Engineer: The target is a dienelactone hydrolase family protein from Bacillaceae: MVHLRKSKCVVVLIHEIYGVNEHMKYMTDIITEWGIDVRCPNLLDKDQVYSYEEEEQAYGNFMLNIGVEKGALRIKSYVENLKIHYEKVYLLGYSVGATMAWLCSEDVIVNGIVGYYGSRIRDHMHIIPKCPTLLFFSDIEKSFNVQALTQKIIESNNENISIQIFSAKHGFANPYSLQFDKQFFVHSLQLTRDFLTNETPLVYEEERN

The starting design is a 68-residue minibinder: MTVEYRESDEDHEVTAKIDREEGLARIELRVIRKGKTQYLYIYAPEEEAEEKLRELFENFRRFLRRLR

Structure prediction before any mutation:
Amino acid sequence: MVHLRKSKCVVVLIHEIYGVNEHMKYMTDIITEWGIDVRCPNLLDKDQVYSYEEEEQAYGNFMLNIGVEKGALRIKSYVENLKIHYEKVYLLGYSVGATMAWLCSEDVIVNGIVGYYGSRIRDHMHIIPKCPTLLFFSDIEKSFNVQALTQKIIESNNENISIQIFSAKHGFANPYSLQFDKQFFVHSLQLTRDFLTNETPLVYEEERN
Amino acid sequence: MTVEYRESDEDHEVTAKIDREEGLARIELRVIRKGKTQYLYIYAPEEEAEEKLRELFENFRRFLRRLR
């Protein structure tokens, strides 16, 4: 008889200012194909999804009515409920979602985070991640000095943090963005997959019937 | 040969080199400090790789010396 140990692992996708859009659905499908459960809670106060042409409205709504600190508290509560059913909970966030994932990384209930272009992490360097932390940054960003941020992260001397910088613009990992860079997207996706699957037990898995 | 920069003293070791992975120039910075090792990676077009490597090494080398 083959003994199978089922890993109960979930990724919480944390959306950008636009809500649970086609980018989030696309990533849900990809991660599900890796054999990992996915949840993408809607952090907006309504069911509306903003288009990228509505950036100013989406940004204003997020900053005035949600904010990264309150959003992170909602994510922490969401993870607490998931831990009832899952042994491991990972956060995968984009832009403001990466900053919210960072804000959650000190909590022992979070097993790891992946953050894409979380430029506002620079405002929260008092956070000391207690879980594996994979960060992707763009080196071409207006009004954001990625070199200064990475120096602060190196100064923290925290082995949990891995930093990957691409010669690309904010949004390089979003197939629905004008800034999409397929080569960098594919490479970052491979690193993300390796990160998420290396934390999963790999003895055997059997499909439930 | 792969271009590599290295500095080692009693407080830290920093190594910066170019590596190739899946058609990208991958620039690796490795920092060993206070008994811990940290990595930083930059992915860039091949024609920019050597200049970015030198800048990365010099910036972090000076930065680490200021932390002493």

Where do they meet?

Analyst: The binder's fourth strand pairs with the target's Ile163 to Ser167, while its helix lies against the target helix bearing Thr150, Gln151 and Ile154. Structures and outcomes are computed, not measured, with each effect drawn from comparing predicted interfaces. Every swap is in the binder and is judged against the reference, the best design so far.

Engineer: Would Tyr41Leu with Phe63Leu leave binding unaffected?

Analyst: No, predicted binding drops. Binder position 41 keeps its strand pairing and adds the target's Tyr204, and position 63 still meets Gln151. The binder's Tyr43 loses a hydrogen bond to the target's Ser167, but neither swap can be singled out.

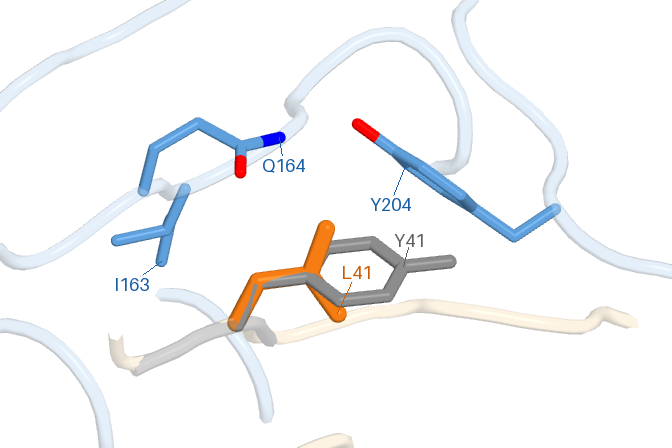
Tyr41Leu beside the target's Ile163, Gln164 and Tyr204, with the old side chain gray, the new one orange and target residues blue. Throughout, dashed lines are the polar contacts of just the one model drawn; the text follows the consensus of the predictions, so the two can differ.

Engineer: Is Arg26Gln an upgrade or a downgrade?

Analyst: Neither; it is a predicted sideways move, so the reference stays. Neither residue at this third-strand position keeps in touch with the target.

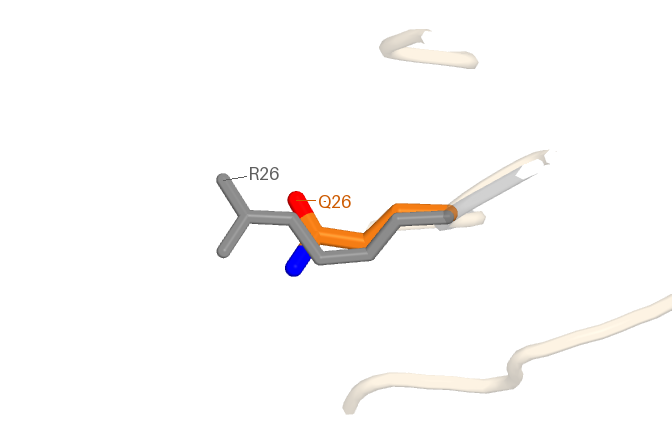
Arg26Gln, with no target residue near enough to draw.

Engineer: What do Glu22Asn, Gln38Asp, Leu40Phe and Phe63Tyr do to the strength of the complex?

Analyst: They are predicted to weaken it greatly, leaving the binder's placement uncertain. In the reference, Gln38 hydrogen-bonds to the target's Ile153 backbone, and Leu40 rests on its Ile163 and Ile165. A shorter, charged aspartate or a bulkier ring might disrupt that fit.

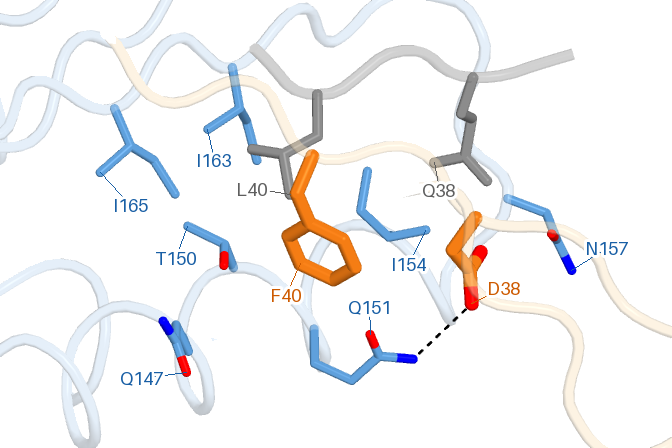
Leu40Phe and Gln38Asp among target residues including Ile154, Asn157, Ile163 and Ile165.

Engineer: Were the binder to carry Leu24Gln, Tyr43Phe, Ala44Met and Phe60Glu, how would it fare?

Analyst: Likely far worse than the reference, with no reliable binding arrangement. The binder's Tyr43 loses the hydroxyl available to the target's Gln164 and His187, and Glu60 puts charge where a ring covered the target's Ile154. Either could contribute.

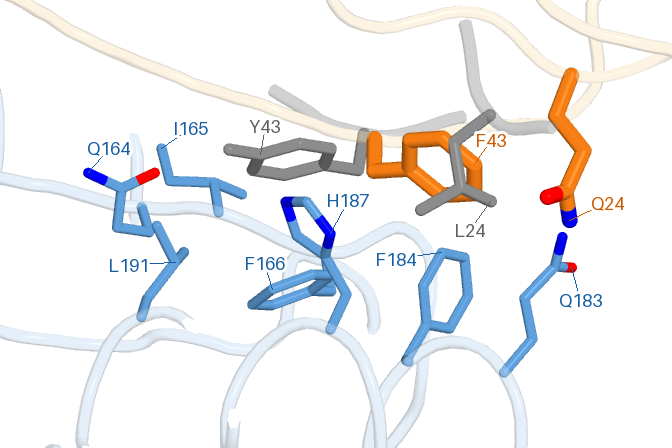
Tyr43Phe and Leu24Gln laid onto the reference pose, with target residues including Gln164, Phe184 and His187.

Engineer: Are Lys34Arg, Tyr41Leu, Glu48Gln and Phe60Trp likely to hurt the interaction?

Analyst: Yes, they likely hurt it badly. On the binder's helix, Trp60 loses the target's Thr150, while hydrogen bonds to the target's Ile153, Ile154 and Glu159 vanish and one to Asn158 appears. The larger ring may shift the binder, though Leu41 is also suspect.

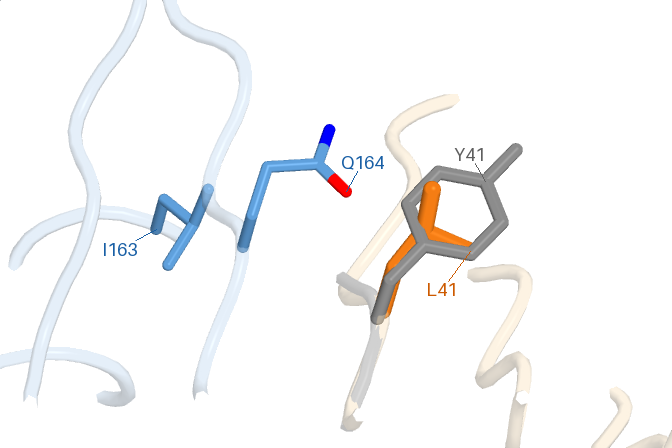
Tyr41Leu with the target's Ile163 and Gln164.

Engineer: Is the Tyr39Trp variant better, worse or the same as the reference?

Analyst: About the same in predicted binding, so it is not kept. This strand position only grazes the target's Ile163, and tryptophan adds just a brush with Ser162.

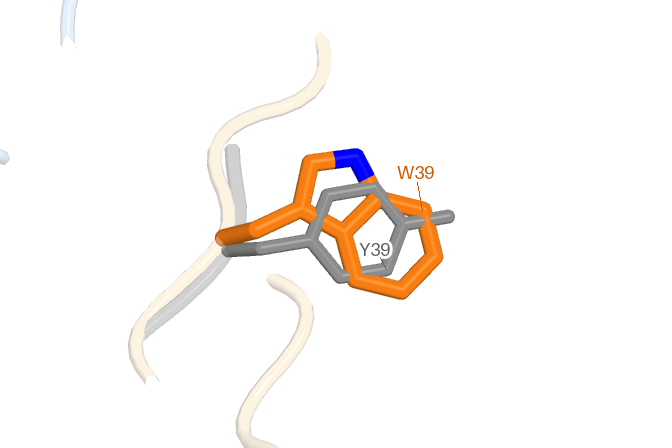
Tyr39Trp, with no target residue within drawing range.

Engineer: Is it true that Asn59Ser would leave binding unaffected?

Analyst: Yes, predicted binding is essentially unchanged, and Asn59 stays. Serine turns this helix position's faint contact with the target's Gln151 into hydrogen bonds with Gln147 and Gln151. These may merely replace bonds to water.

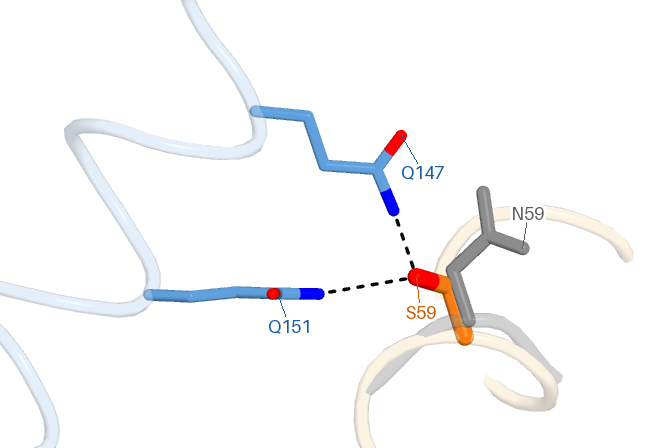
Asn59Ser with the target's Gln147 and Gln151.

Engineer: Is Glu22Lys with Leu40Met an upgrade or a downgrade?

Analyst: A sideways move in the predictions, so neither is retained. Loop position 22 loses its marginal contact with the target's Gln183. Methionine keeps the target's Ile163 and Ile165 and adds Thr150, suggesting that a flexible hydrophobic chain can stand in for leucine.

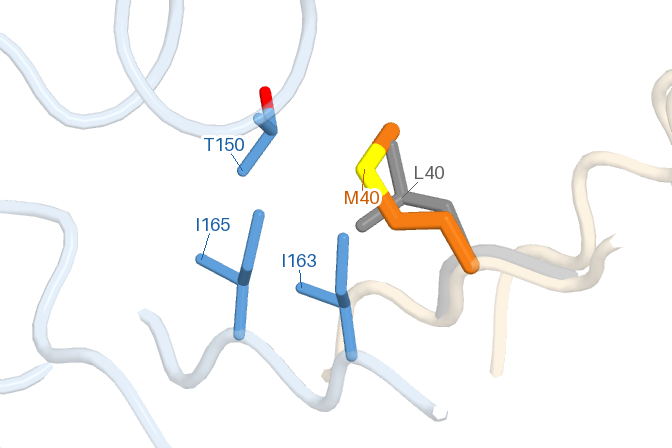
Leu40Met with the target's Thr150, Ile163 and Ile165.

Engineer: What do Leu40Ala and Leu67Arg do to the complex?

Analyst: They are expected to weaken it sharply. Alanine touches the target's Ile154 but abandons Ile163 and Ile165, probably leaving a gap. At the helix end, arginine loses leucine's contact with the target's Glu155. Hydrogen bonds to the target's Ile153 and Ile154 also disappear.

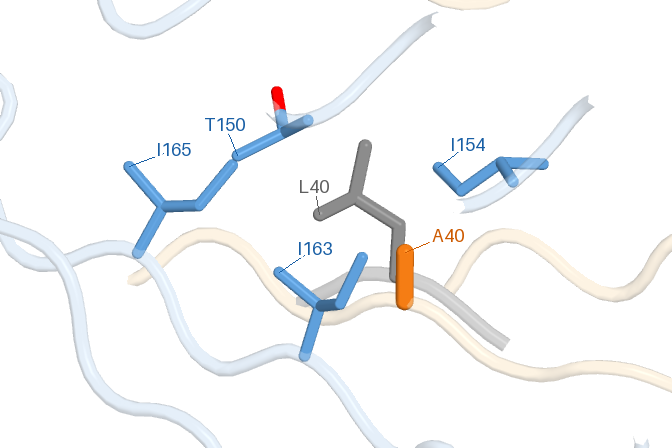
Leu40Ala with the target's Thr150, Ile154, Ile163 and Ile165.

Engineer: How would a binder carrying Phe60Tyr fare?

Analyst: Likely better, and it becomes the reference. The ring still lies against the target's Gln151 and Ile154, and now hydrogen-bonds to Thr150 and the Gln151 backbone. The added hydroxyl seems to satisfy polar groups at the edge of a hydrophobic patch.

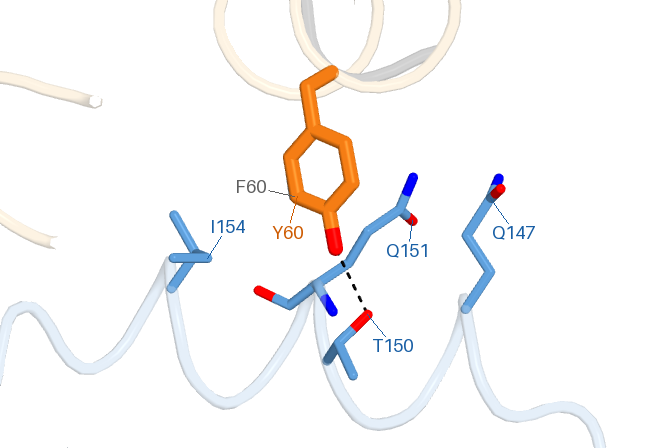
Phe60Tyr with the target's Gln147, Thr150, Gln151 and Ile154.

Engineer: Is Glu4Arg with Leu24Phe likely to hurt?

Analyst: No, the pair is predicted to help, and both carry forward. In a binder loop, Phe24 keeps leucine's contacts with the target's Gln183 and Phe184 and reaches His187. The binder's Glu22 backbone also gains a hydrogen bond to Gln183. Position 4 has no lasting contact either way, so aromatic packing is the likelier cause, though it is not tested alone.

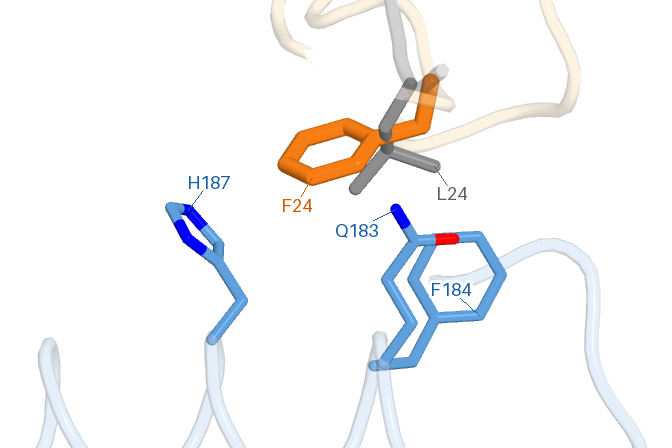
Leu24Phe with the target's Gln183, Phe184 and His187.

Engineer: Is a variant with Asp9Asn, Gly23Tyr, Leu40Ile and Ile42Val better, worse or the same?

Analyst: Better, as modelled, and all four enter the reference. Binder Tyr23 settles against the target's Gln183, which glycine only skimmed. Position 40 trades the target's Thr150 and Ile165 for Ile154 while keeping Ile163, position 42 stays on Ile165, and position 9 remains outside the interface. Hydrogen bonds are both gained and lost elsewhere, so the credit cannot be assigned.

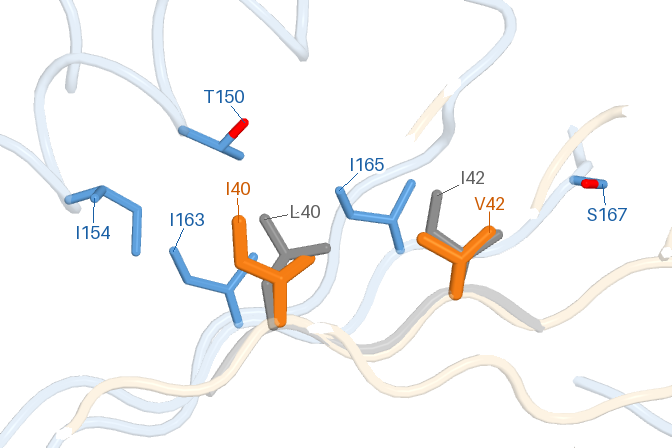
Leu40Ile and Ile42Val with target residues including Ile154, Ile163 and Ile165.

Engineer: Would Ile40Ser, Lys52Gln, Asn59Tyr and Phe63Gln leave binding unaffected?

Analyst: No, predicted binding falls steeply, and the binder sits differently. Position 52 loses its salt bridge to the target's Asp139, and position 63 leaves Gln151. Serine gives up the target's Ile154 and Ile163 for a hydrogen bond to Gln164, while position 59 moves from Gln147 to Gln190 and Leu202. The new contacts apparently cannot replace the lost packing and charge pairing.

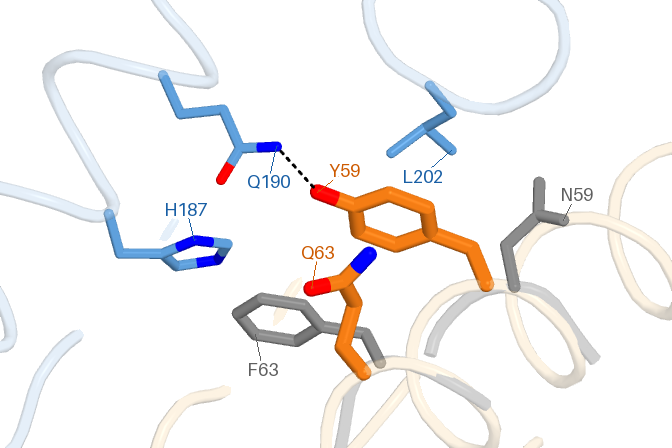
Asn59Tyr and Phe63Gln, with the old binder laid onto the new pose, beside the target's His187, Gln190 and Leu202.

Engineer: Do Tyr23Phe, Lys36Arg, Tyr41Phe and Phe63Leu make an upgrade or a downgrade?

Analyst: Neither is predicted, so the reference stands. The rings at binder positions 23 and 41 still meet the target's Gln183 and Gln164, suggesting that their hydroxyls are dispensable. Arginine adds a hydrogen bond to the target's Asn157 backbone, and leucine adds Ile154 and Glu155, but the binder's Asn59 loses its bond to Gln147.

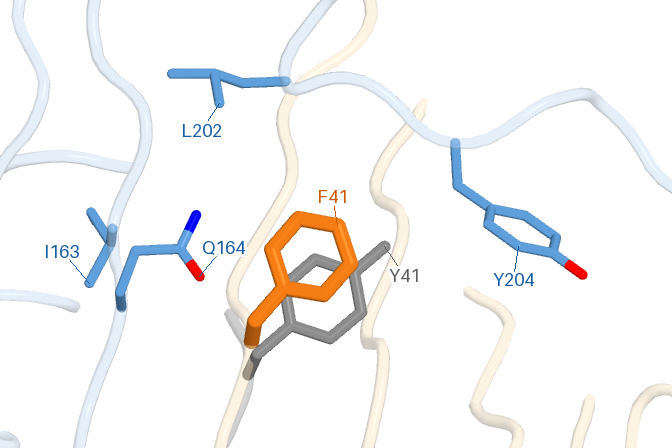
Tyr41Phe with the target's Ile163, Gln164, Leu202 and Tyr204.

Engineer: What do Val42Ile and Leu64Phe do to the strength of the complex?

Analyst: They weaken the modelled complex and are dropped. Position 42 still meets the target's Ile165, but helix position 64 loses its light touch on Ile154. The binder's Tyr60 also loses Ile154 and its bond to the target's Gln151 backbone. Since earlier references accommodate Ile42, the new ring may be displacing the helix.

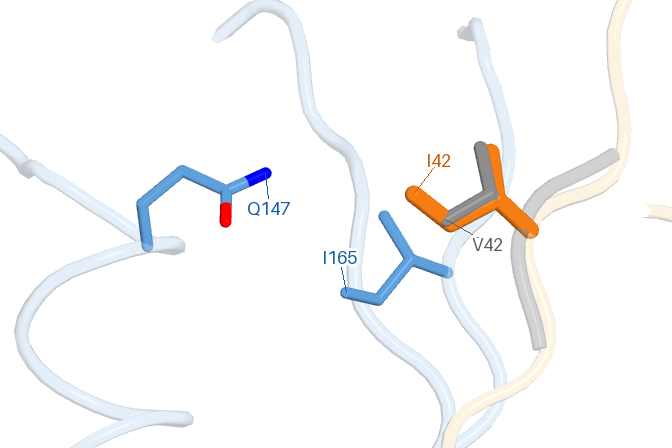
Val42Ile with the target's Gln147 and Ile165.

Engineer: Which design comes out best?

Analyst: The one carrying Glu4Arg, Asp9Asn, Gly23Tyr, Leu24Phe, Leu40Ile, Ile42Val and Phe60Tyr. Its interface is confidently modelled, and it is predicted to bind far better than the start: MTVRYRESNEDHEVTAKIDREEYFARIELRVIRKGKTQYIYVYAPEEEAEEKLRELFENYRRFLRRLR

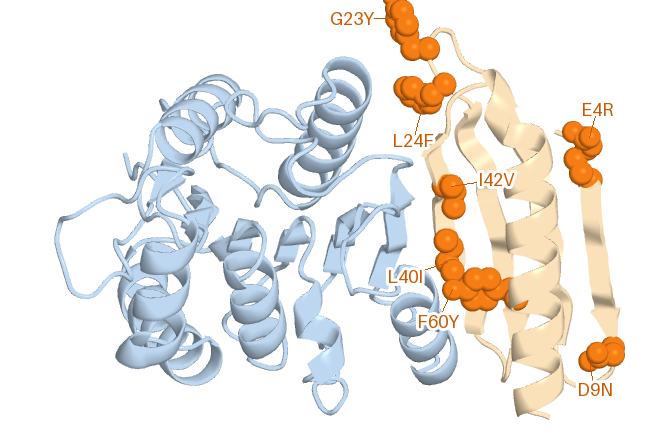
The final complex, with the target pale blue, the binder pale orange and side chains that differ from the start as orange spheres.

Engineer: What does this target want from a binder?

Analyst: The predictions favor a strand whose backbone pairs with the target through binder positions 41 and 43, with an aromatic ring at 41 and tyrosine at 43. Medium-sized aliphatic chains at 40 and 42 cover the target's Ile154, Ile163 and Ile165. Tyrosine at binder position 60, combining packing with hydrogen bonds, is the only gain traced to a single swap. Rings at 23 and 24 appear to suit the target's Gln183, Phe184 and His187. The best design also keeps its Arg33 and Gln38 bonded to the target's backbone and its Lys52 paired with the target's Asp139.

The predictions disfavor variants with alanine, serine or phenylalanine at 40, leucine at 41, glutamate or tryptophan at 60, or phenylalanine at 64. Each of those comes with other swaps, so its individual cost is inferred.